The target is a bacterial methyltransferase, possibly only one domain of it, and the binder is an antibody Fv made of a heavy chain variable domain (H:) and a light chain variable domain (L:). Residues without a prefix belong to the target, and each chain is numbered sequentially as shown.

Target sequence: MPSTYEKIYAVVKKIPYGRVATYGQVAGLAGIPRQARQVGYALNHLTDNDIPWHRVINARGEISGRSNPDYARLQRILLEEEGITFSPDGRTSLTRFLWKP

The site combines helical surface with neighbouring loops. It is rich in positive charge, with Lys7, Arg34, Arg37 and Arg66, and it also offers the aromatic rings of Tyr5, Tyr23 and Tyr41. Small residues such as Gly24, Ala36 and Ala59 lie between them.

Starting design, heavy chain then light chain: VH: EVKLEESGGGLVQPGGSMKLSCVASGFTGDFFEINWVRQSPEKGLEWVAEISFSGPPAVTYYAESVKGRFTISSDKSKRSVYLQMNNLRAEDTGIYFCSLSDWKGDYWGQGTLVTVSS VL: QAVVTQESALTTSPGETVTLTCRSSTGAVTDDNYPNWVQEKPDHLFTGLIGGTSNRAPGVPARFSGSLIGDKAALTITGAQTDDEAIYFCALLLGSSWVFGGGTKLTVL

Folding the sequences together gives this model.
């Protein structure tokens, strides 16, 4: 049986280039909709650079800003390189960019 | 700093009703769970109900002992979660705590006492 | 009715390592039960320590660690301090319900 983190990483790996997913969407697709905070733990604990952690954002279309500021800046750079745009208030359009599996 | 404050407890007769409130301040997260947990000398800590904010709509869960009698709800404009308790029984007596859990912490209030006594 | 069982009391000394355990009547405890650990100090002061097996909450001292050991969830305090004297509860998600253990009273002498 895959661990909770393995289930989460398997979902995050499927988020396409140029798309984003929310923490709640990842939790639902991983079969743990009640445990969305586990997605936050898993991505904060991540040691494997193969996993596109940067494609996970909050339900307001924002990069979660509670961790190391350098990490949030890197995430924004990576998303912008993929063509994802942010408004001056730091939000992206979920209408345009949300992954629709 | 996240702070939770419960209110609304008191003395009530069996079969009566009561509404508890939990007010959160200092919290800025967008995916979290709020739980009601009660403590009594006879049973220790006992989970009562959960409201989960992982995406719209919020989803609720209840302990079997309270299903059909208790309703958890929220009011975002007041930063509040409520526990409506109906048809109260002696075994519902206890100190009721709310807790808020996200990936950055697990915060508890000070509790509010509910006494169900004839 | 599922029961979560903890040691009722443990005694340790400052500087020692102590492990508290959390067992389920329904079977082995796994990550899918999301073991949570909470500390209670006098006057009902609750502090969350672990938010799912090994996920230590920010600000919780590093001497607290969570794990799975055999069929149980475990909270290990490495280098116990006198102010760690408290009651420690675990909670497991069993089916759709959170179930708390009876709590372990930890004495540090």
């Amino acid at each position: 049986m895959p661990s909770t983190y393995e289930k989460i990483y398997a979902v995050v790996k499927k988020i396409p280039y140029g798309r984003v997913a929310t923490y709640g969407q990842v939790a639902g697709l991983a079969g743990i909709p009640r445990q969305a905070r586990q997605v936050g733990y898993a991505l904060n604990h991540l040691t494997d650079n193969d996993i596109p952690w940067h494609r996970v954002i909050n339900a307001r279309g924002e990069i979660s800003g509670r961790s190391n500021p350098d990490y949030a800046r890197l995430q924004r750079i990576l998303l912008e390189e993929e063509g994802i745009t942010f408004s001056p208030d730091g939000r992206t359009s979920l209408t345009r960019f949300l992954w629709k599996p | 700093e996240v702070k939770l404050e419960e209110s609304g407890g008191g003395l009530v007769q069996p079969g009566g009703s009561m509404k508890l409130s939990c007010v959160a301040s200092g919290f800025t997260g967008d995916f979290f769970e709020i739980n009601w947990v009660r403590q009594s000398p006879e049973k220790g800590l006992e989970w009562v109900a959960e409201i989960s904010f992982s995406g719209p709509p919020a989803v609720t869960y209840y302990a079997e002992s309270v299903k059909g009698r208790f309703t958890i709800s929220s009011d975002k404009s007041k930063r509040s979660v409520y526990l409506q308790m109906n048809n109260l029984r002696a075994e519902d007596t206890g100190i009721y705590f709310c807790s808020l859990s996200d990936w950055k912490g697990d915060y508890w209030g000070q509790g509010t006492l509910v006494t169900v006594s004839s | 009715q599922a029961v979560v069982t903890q040691e009722s009391a443990l005694t340790t000394s400052p500087g020692e390592t102590v492990t508290l355990t959390c067992r389920s009547s329904t079977g082995a405890v796994t990550d899918d039960n999301y073991p949570n650990w909470v500390q209670e100090k006098p006057d009902h002061l609750f502090t969350g320590l672990i938010g799912g097996t090994s996920n230590r909450a920010p600000g919780v001292p590093a001497r607290f660690s969570g794990s799975l050991i055999g069929d149980k969830a475990a909270l290990t305090i490495t280098g116990a301090q006198t102010d760690d004297e408290a009651i420690y509860f675990c909670a497991l998600l069993l089916g759709s319900s959170w179930v708390f253990g009876g709590g372990t009273k930890l004495t540090v002498l």

Every structure and every verdict on binding here is computed from a modelled interface, and none is measured. Each variant is compared with the working design, which is the best design so far.

## Variant 1: H:Ser52 and L:Ser96

This variant places aspartate in place of H:Ser52 and tryptophan in place of L:Ser96. H:Ser52, in CDR-H2, only grazes Arg34. L:Ser96, in CDR-L3, gives the same arginine a hydrogen bond from its backbone.

The pair is predicted to strengthen binding, and both edits enter the working design. The tryptophan keeps the backbone bond and now lies against Pro33 and Arg34, while H:Asp52 still has only marginal contact. The added aromatic surface may help, as may a negative charge near Arg34, but the two effects are not separated.

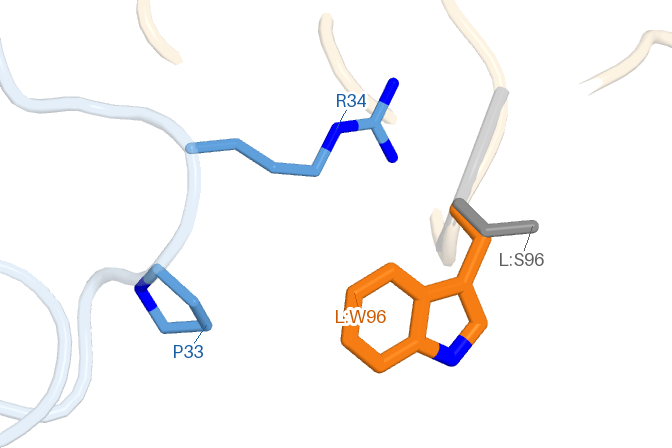
Tryptophan in place of L:Ser96 near Pro33 and Arg34, with the old binder laid onto the new pose; the old side chain is gray, the new one orange and the target's residues blue. In every panel, a dashed line is a polar contact in that particular model; the text goes by what most predictions agree on, which may be fewer bonds.

## Variant 2: H:Glu33 and L:Trp96

Here serine comes in place of H:Glu33 and serine in place of L:Trp96. H:Glu33, in CDR-H1, forms a salt bridge with Arg37; L:Trp96 covers Pro33 and Arg34.

Predicted affinity decreases sharply, and the working design stands. The model gives no dependable placement for this variant, so its new contacts cannot be read. Losing the negative charge opposite Arg37 is a plausible cause, though the second edit clouds the matter.

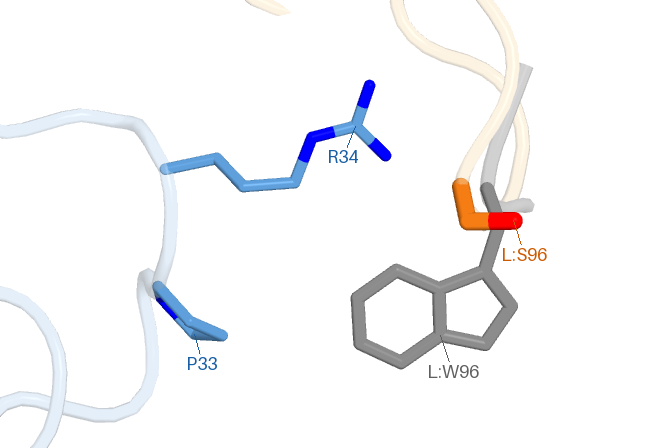
Serine in place of L:Trp96 near Pro33 and Arg34, with the variant laid onto the earlier design's pose.

## Variant 3: H:Phe32 and L:Gly51

The edits are tyrosine in place of H:Phe32 and glutamate in place of L:Gly51. H:Phe32, in CDR-H1, nestles against Tyr23, Ala36 and Arg37. L:Gly51, a framework residue, makes slight contact with Tyr41.

The variant is inferior by the score, and neither edit is kept. L:Glu51 gains a salt bridge with Arg37 and a hydrogen bond to Tyr41, yet H:Tyr32 holds no lasting contact with the target. The tyrosine's added polar group may suit this packed spot poorly, and the new charge pair does not make up the difference.

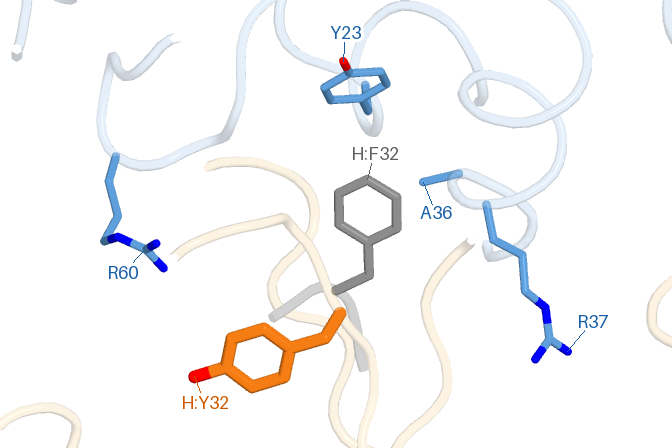
Tyrosine in place of H:Phe32 near Tyr23, Ala36, Arg37 and Arg60.

## Variant 4: H:Asp52 and L:Gly51

Asparagine in place of H:Asp52 is combined with tyrosine in place of L:Gly51. The aspartate sits at the edge of Arg34, and the glycine touches Tyr41 lightly.

This variant ranks much lower, so the working design is unchanged. No reliable pose emerges to show what either new side chain does. Asparagine is similar in size to aspartate but uncharged, so lost attraction to Arg34 may contribute; the bulky tyrosine could equally be responsible.

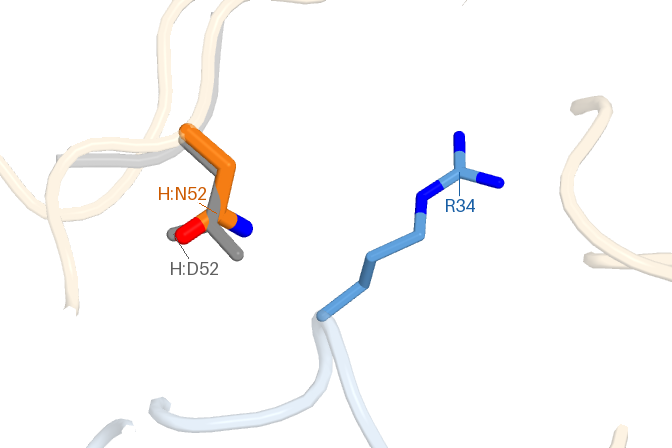
Asparagine in place of H:Asp52 near Arg34, with the variant laid onto the earlier design's pose.

## Variant 5: H:Asp30 and H:Pro56

Threonine in place of H:Asp30 joins tyrosine in place of H:Pro56. H:Asp30, in CDR-H1, hydrogen-bonds to Asn58 and Ser64 and lies against both. H:Pro56, in CDR-H2, rests on Ala59.

The pair is expected to reduce affinity by a wide margin, and it is set aside. The modelled complex is too uncertain to yield new contacts. One possibility is that a large tyrosine crowds the surface near Ala59, but the loss of H:Asp30 is an equally open explanation.

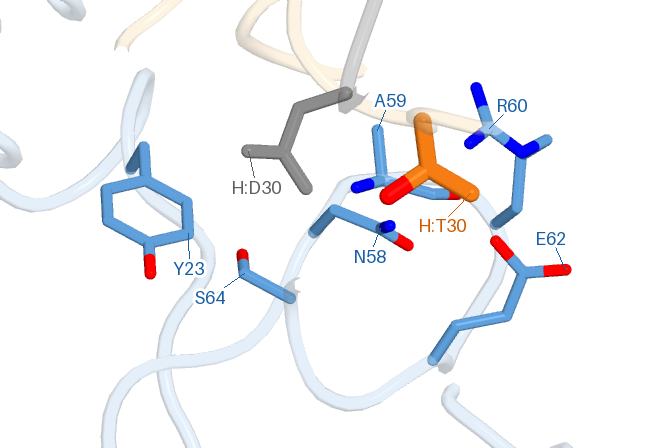
Threonine in place of H:Asp30 near Asn58, Ala59, Glu62 and Ser64, with the variant laid onto the earlier design's pose.

## Variant 6: H:Pro56

A single edit puts valine in place of H:Pro56, the residue that rests on Ala59.

It is superior by the score, and valine joins the working design. Its listed contact is the same as before, with Ala59. A compact, nonpolar side chain suits this small nonpolar neighbour, but the contacts do not show why valine should surpass proline.

## Variant 7: H:Gly105 and L:Trp96

Arginine in place of H:Gly105 accompanies serine in place of L:Trp96. H:Gly105, in CDR-H3, has no lasting target contact. In the current pose L:Trp96 keeps its backbone hydrogen bond to Arg34 but no longer shows clear packing.

Together the edits are expected to enhance affinity, and both are carried forward. L:Ser96 preserves the backbone bond, and H:Arg105 makes no steady contact of its own. A backbone bond from H:Gly29 to Arg60 disappears. The contacts therefore do not explain the gain; they show only that tryptophan is not essential at L:96.

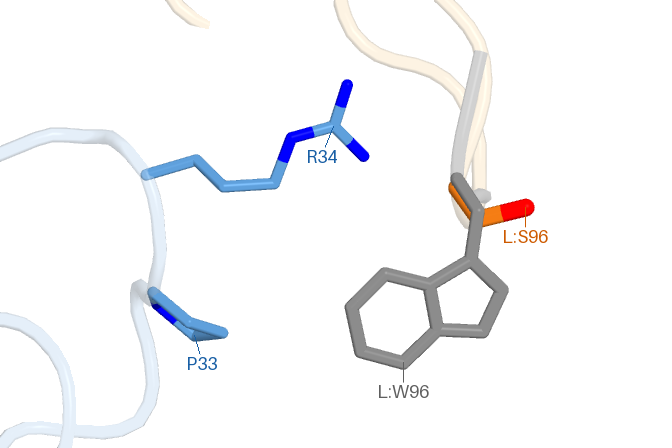
Serine in place of L:Trp96 near Pro33 and Arg34.

## Variant 8: H:Ser54 and H:Gly55

Two neighbours in CDR-H2 change: proline in place of H:Ser54 and arginine in place of H:Gly55. The backbone of H:Ser54 hydrogen-bonds to Thr22 and to the backbone of Gly24. H:Gly55 skims Thr22, Gly24 and Ala59.

The variant is predicted to weaken binding greatly, and the working design remains. Its pose is not trustworthy enough to describe. Proline lacks the backbone hydrogen that other residues carry, and arginine is far larger than glycine, so either edit could disturb this close approach.

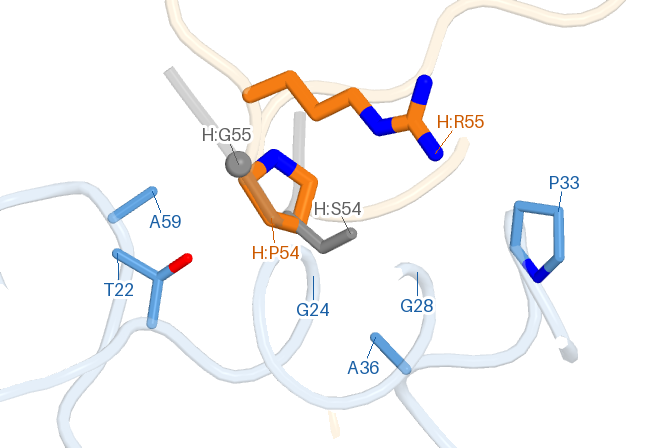
Proline in place of H:Ser54 and arginine in place of H:Gly55 near Thr22, Gly24 and Ala59, with the variant laid onto the earlier design's pose.

## Variant 9: H:Ser101 and L:Ser96

Tyrosine in place of H:Ser101 is paired with aspartate in place of L:Ser96. H:Ser101, in CDR-H3, both hydrogen-bonds to Arg37 and packs against it. L:Ser96 holds Arg34 through its backbone.

Predicted affinity decreases by a large amount, and neither edit is adopted. H:Tyr101 still leans on Arg37 but loses the hydrogen bond, while L:Asp96 retains the backbone bond. Nearby, L:Asp31 and L:Asp32 lose hydrogen bonds to Gln38 and Thr4. The larger tyrosine may displace its surroundings, though its share of the loss is unknown.

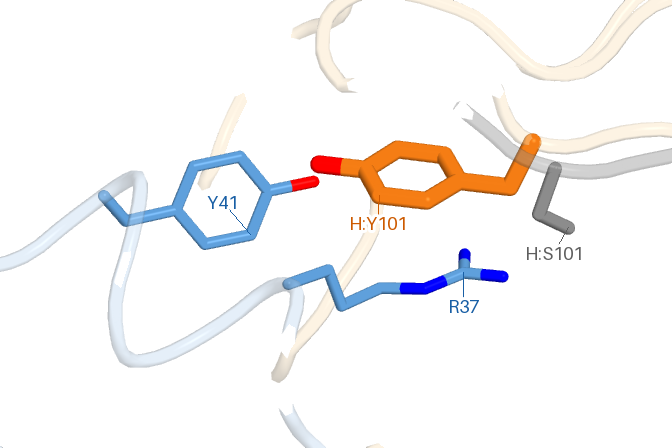
Tyrosine in place of H:Ser101 near Arg37 and Tyr41.

## Variant 10: L:Tyr34 and L:Ser96

Tryptophan replaces L:Tyr34 and arginine replaces L:Ser96. L:Tyr34, in CDR-L1, spreads over Gln35, Arg37, Gln38 and Tyr41 and hydrogen-bonds to Arg37.

The result ranks far lower, leaving the working design as it was. L:Trp34 still covers Gln35, Gln38 and Tyr41 but gives up both contacts with Arg37. The H:Glu33 salt bridge to that arginine also goes. Tryptophan keeps the aromatic surface but not tyrosine's hydroxyl, which may matter here; an added positive charge near Arg34 is another likely burden.

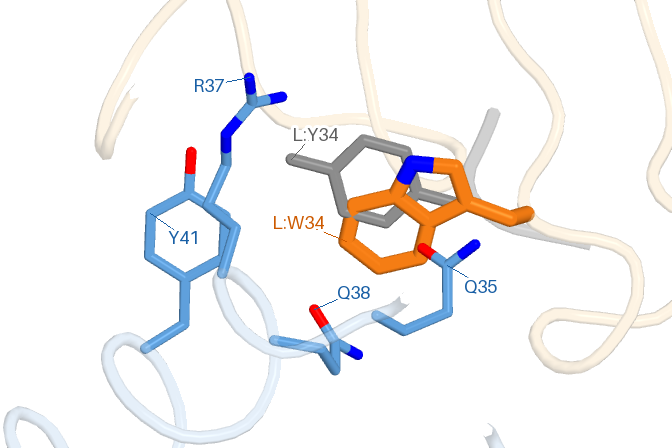
Tryptophan in place of L:Tyr34 near Gln35, Arg37, Gln38 and Tyr41.

## Variant 11: H:Gly55 and L:Ser97

The edits are serine in place of H:Gly55 and asparagine in place of L:Ser97. The glycine brushes Thr22, Gly24 and Ala59; L:Ser97, in CDR-L3, meets Arg34 only at the margin.

By the score this is a much poorer binder, and the edits are dropped. H:Ser55 does gain a hydrogen bond to the backbone of Gln25, while L:Asn97 stays marginal. However, H:Glu33 loses its salt bridge with Arg37 and H:Ser101 its hydrogen bond. Even a small side chain at H:55 may shift the fit, with the Arg37 contacts paying for it.

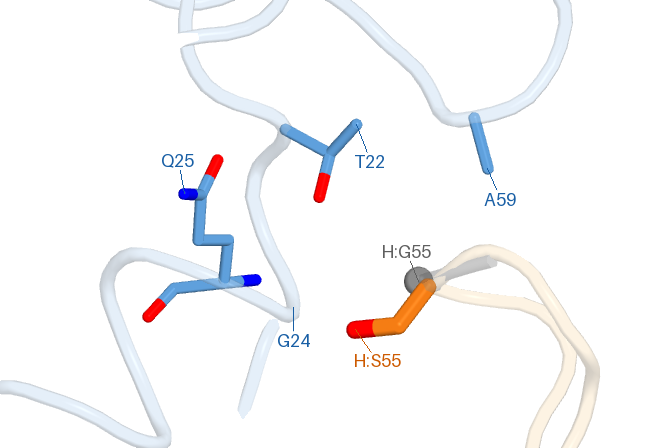
Serine in place of H:Gly55 near Thr22, Gly24, Gln25 and Ala59.

## Variant 12: H:Gly55 and L:Asp32

Leucine in place of H:Gly55 comes with threonine in place of L:Asp32. L:Asp32, in CDR-L1, forms a salt bridge with Lys7, hydrogen-bonds to Thr4, lies against Ile32 and reaches Gln35 through its backbone.

This combination is predicted to weaken binding, and the working design holds. H:Leu55 finds new packing on Gly24 and Gln25, but L:Thr32 retains only a trace of contact with Ile32. Threonine has neither the charge to pair with Lys7 nor much surface to replace it, a likely part of the loss.

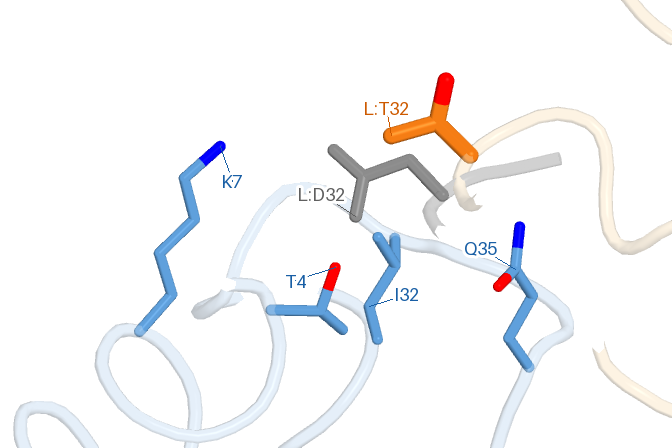
Threonine in place of L:Asp32 near Thr4, Lys7, Ile32 and Gln35.

## Variant 13: L:Asp32 and L:Leu93

Threonine again takes the place of L:Asp32, now with tryptophan in place of L:Leu93. The leucine, in CDR-L3, sits against Arg34 and Gln35.

The variant is expected to reduce affinity severely, so nothing changes in the working design. L:Thr32 only brushes Thr4, and L:Trp93 keeps Arg34 but loses Gln35. The H:Glu33 salt bridge is lost as well. Missing charge at L:32 again offers a plausible partial reason, while the effect of the larger ring at L:93 remains unresolved.

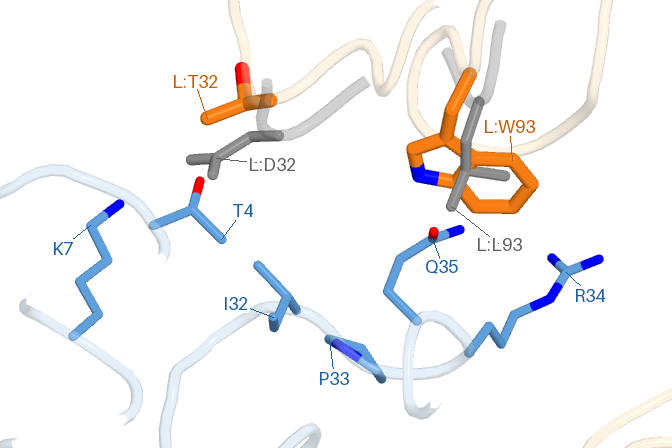
Threonine in place of L:Asp32 and tryptophan in place of L:Leu93 near Thr4, Lys7, Arg34 and Gln35.

## Variant 14: H:Trp103

One edit places leucine in place of H:Trp103, a CDR-H3 residue whose ring covers Gly40, Tyr41, Asn44 and Arg66.

Predicted affinity is essentially unchanged, and the working design keeps its tryptophan. H:Leu103 packs on Tyr23 instead, and the salt bridge between H:Glu33 and Arg37 is absent. Leucine is smaller but still nonpolar, so its new packing may offset part of what is lost.

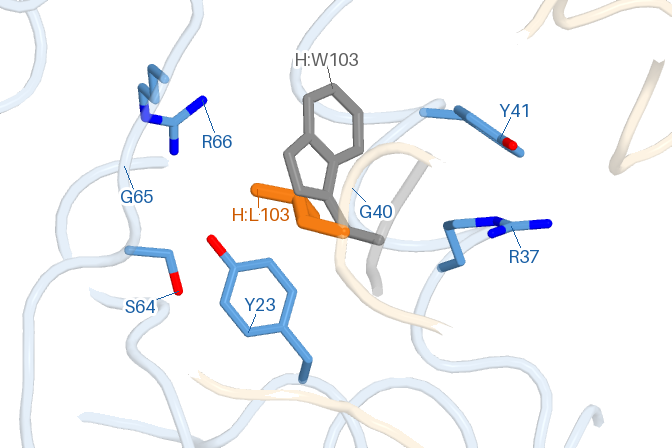
Leucine in place of H:Trp103 near Tyr23, Gly40, Tyr41 and Arg66.

## Variant 15: H:Phe32 and L:Asp32

Isoleucine in place of H:Phe32 is joined by phenylalanine in place of L:Asp32. The first residue covers Tyr23, Ala36 and Arg37; the second holds Lys7 by charge, along with Thr4, Ile32 and Gln35.

The pair ranks higher, and both edits enter the working design. H:Ile32 keeps only Arg37, but H:Trp103 moves onto Tyr23 and Arg37 and hydrogen-bonds to Ser64. L:Phe32 lies across Ser3, Thr4, Lys7 and Ile32 and keeps the backbone bond to Gln35. Broad aromatic packing may compensate for the lost salt bridge, although the edits cannot be credited separately.

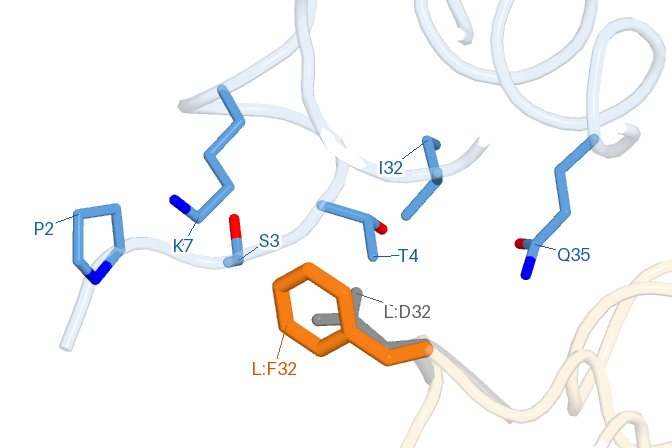
Phenylalanine in place of L:Asp32 near Ser3, Thr4, Lys7, Ile32 and Gln35.

## Variant 16: L:Asp31 and L:Gly52

Serine in place of L:Asp31 and aspartate in place of L:Gly52 make up this variant. L:Asp31, in CDR-L1, packs against Thr4 and hydrogen-bonds to Gln38 through its backbone. L:Gly52, in CDR-L2, lightly meets Gln38.

It is inferior by a large margin, and both edits are left out. L:Ser31 has no stable target contact, while L:Asp52 now packs on Gln38 and Tyr41. H:Glu33 and H:Ser101 lose their bonds to Arg37, although the backbones of H:Asp102 and H:Arg105 gain new ones. The smaller serine may simply reach less of the target.

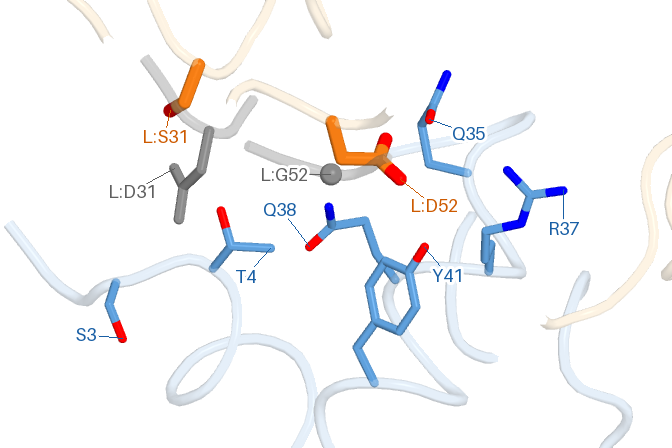
Serine in place of L:Asp31 and aspartate in place of L:Gly52 near Thr4, Gln38 and Tyr41.

## Variant 17: L:Asp31 and L:Tyr34

Isoleucine in place of L:Asp31 meets leucine in place of L:Tyr34. The aspartate contacts Thr4 and Gln38, and the tyrosine spans Gln35 to Tyr41 while hydrogen-bonding to Arg37.

Binding is predicted to weaken heavily, and the working design is retained. L:Ile31 has only faint contact with Pro2 and Thr4 and loses the backbone bond to Gln38. L:Leu34 keeps Gln35 and Gln38 but not Arg37 or Tyr41. Leucine has neither an aromatic ring nor a hydroxyl, which may explain part of the drop.

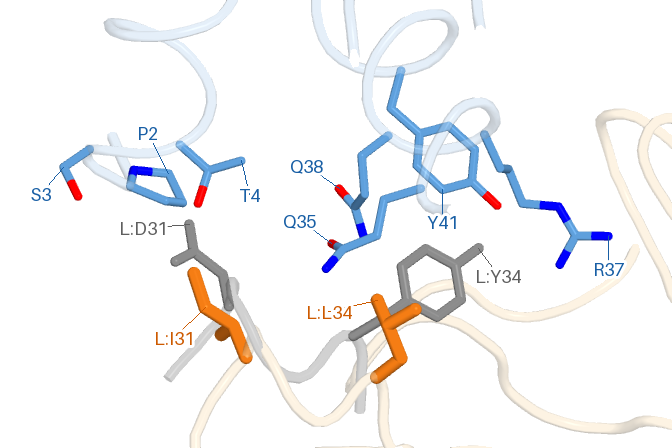
Leucine in place of L:Tyr34 and isoleucine in place of L:Asp31 near Thr4, Gln35, Arg37, Gln38 and Tyr41.

## Variant 18: H:Gly55 and L:Gly52

Two glycines are filled: aspartate in place of H:Gly55 and leucine in place of L:Gly52. The first lies close to Thr22, Gly24 and Ala59, the second beside Gln38.

The variant ranks far below the working design, which again stays as it was. With no dependable pose, new contacts remain unknown. Added bulk at one or both tight positions is a reasonable suspicion, not a demonstrated cause.

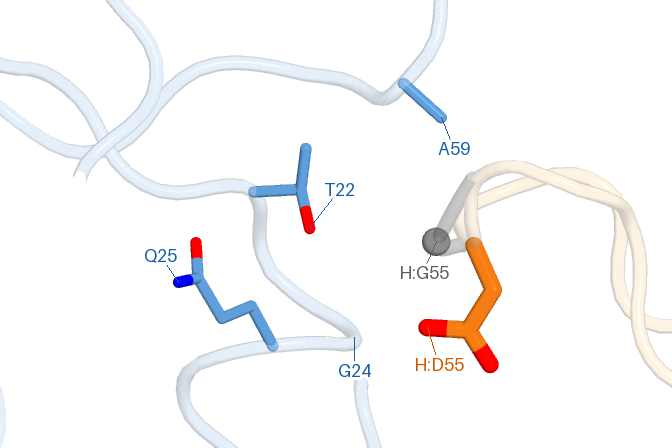
Aspartate in place of H:Gly55 near Thr22, Gly24, Gln25 and Ala59, with the variant laid onto the earlier design's pose.

## The best design and what the target wants

The best design overall is the one reached with H:Ile32 and L:Phe32. It also carries H:Asp52, H:Val56 and H:Arg105, with serine back at L:96, and its predicted affinity is far higher than that of the starting design.

Final design, heavy chain then light chain: VH: EVKLEESGGGLVQPGGSMKLSCVASGFTGDFIEINWVRQSPEKGLEWVAEIDFSGVPAVTYYAESVKGRFTISSDKSKRSVYLQMNNLRAEDTGIYFCSLSDWKRDYWGQGTLVTVSS VL: QAVVTQESALTTSPGETVTLTCRSSTGAVTDFNYPNWVQEKPDHLFTGLIGGTSNRAPGVPARFSGSLIGDKAALTITGAQTDDEAIYFCALLLGSSWVFGGGTKLTVL

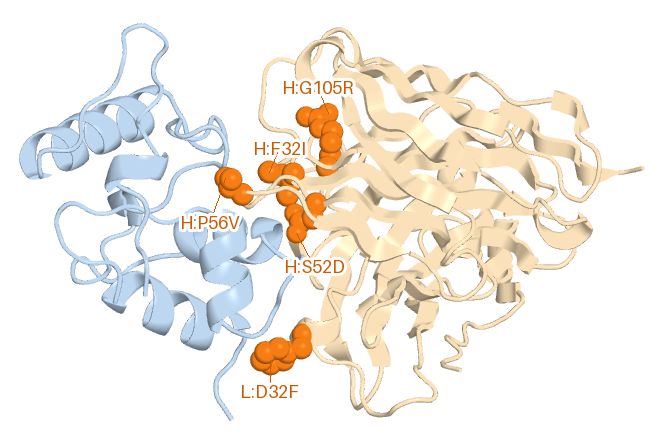
The whole final complex, with the target pale blue, the binder pale orange and the side chains that differ from the start shown as orange spheres.

The predictions favor a binder that answers the target's arginines with negative charge and hydrogen bonds. In the final model, H:Glu50 pairs with Arg34, while H:Glu33 and H:Asp106 pair with Arg37. H:Ser101 and L:Tyr34 add hydrogen bonds to Arg37. Keeping H:Glu33 looks prudent, although the leucine variant at H:103 holds its rank without that salt bridge. At L:34, tyrosine is preferred to tryptophan or leucine, though both were tried alongside other edits.

Around these charges, the target favors well-matched nonpolar contact. Valine at H:56 has the clearest support, since it was tested alone, and it rests on Ala59. Isoleucine at H:32 and phenylalanine at L:32 do well as a pair; threonine at L:32 fares poorly in both of its combinations. H:Trp103 contributes broad contact, but leucine does about as well there. H:Asp30 and L:Asp31 are best kept, with the caution that every replacement came with a second edit.

Side chains at H:Gly55 are best avoided: arginine, serine, leucine and aspartate all appear in lower-ranked variants, even when new contacts form. L:Gly51 and L:Gly52 call for similar care, on thinner evidence. At L:96, serine's backbone bond to Arg34 is enough in the best design, and the variants with aspartate or arginine there rank far lower. The broader lesson is that one new contact does not guarantee a better predicted interface if the network around Arg37 or the close fit near Gly24 is disturbed.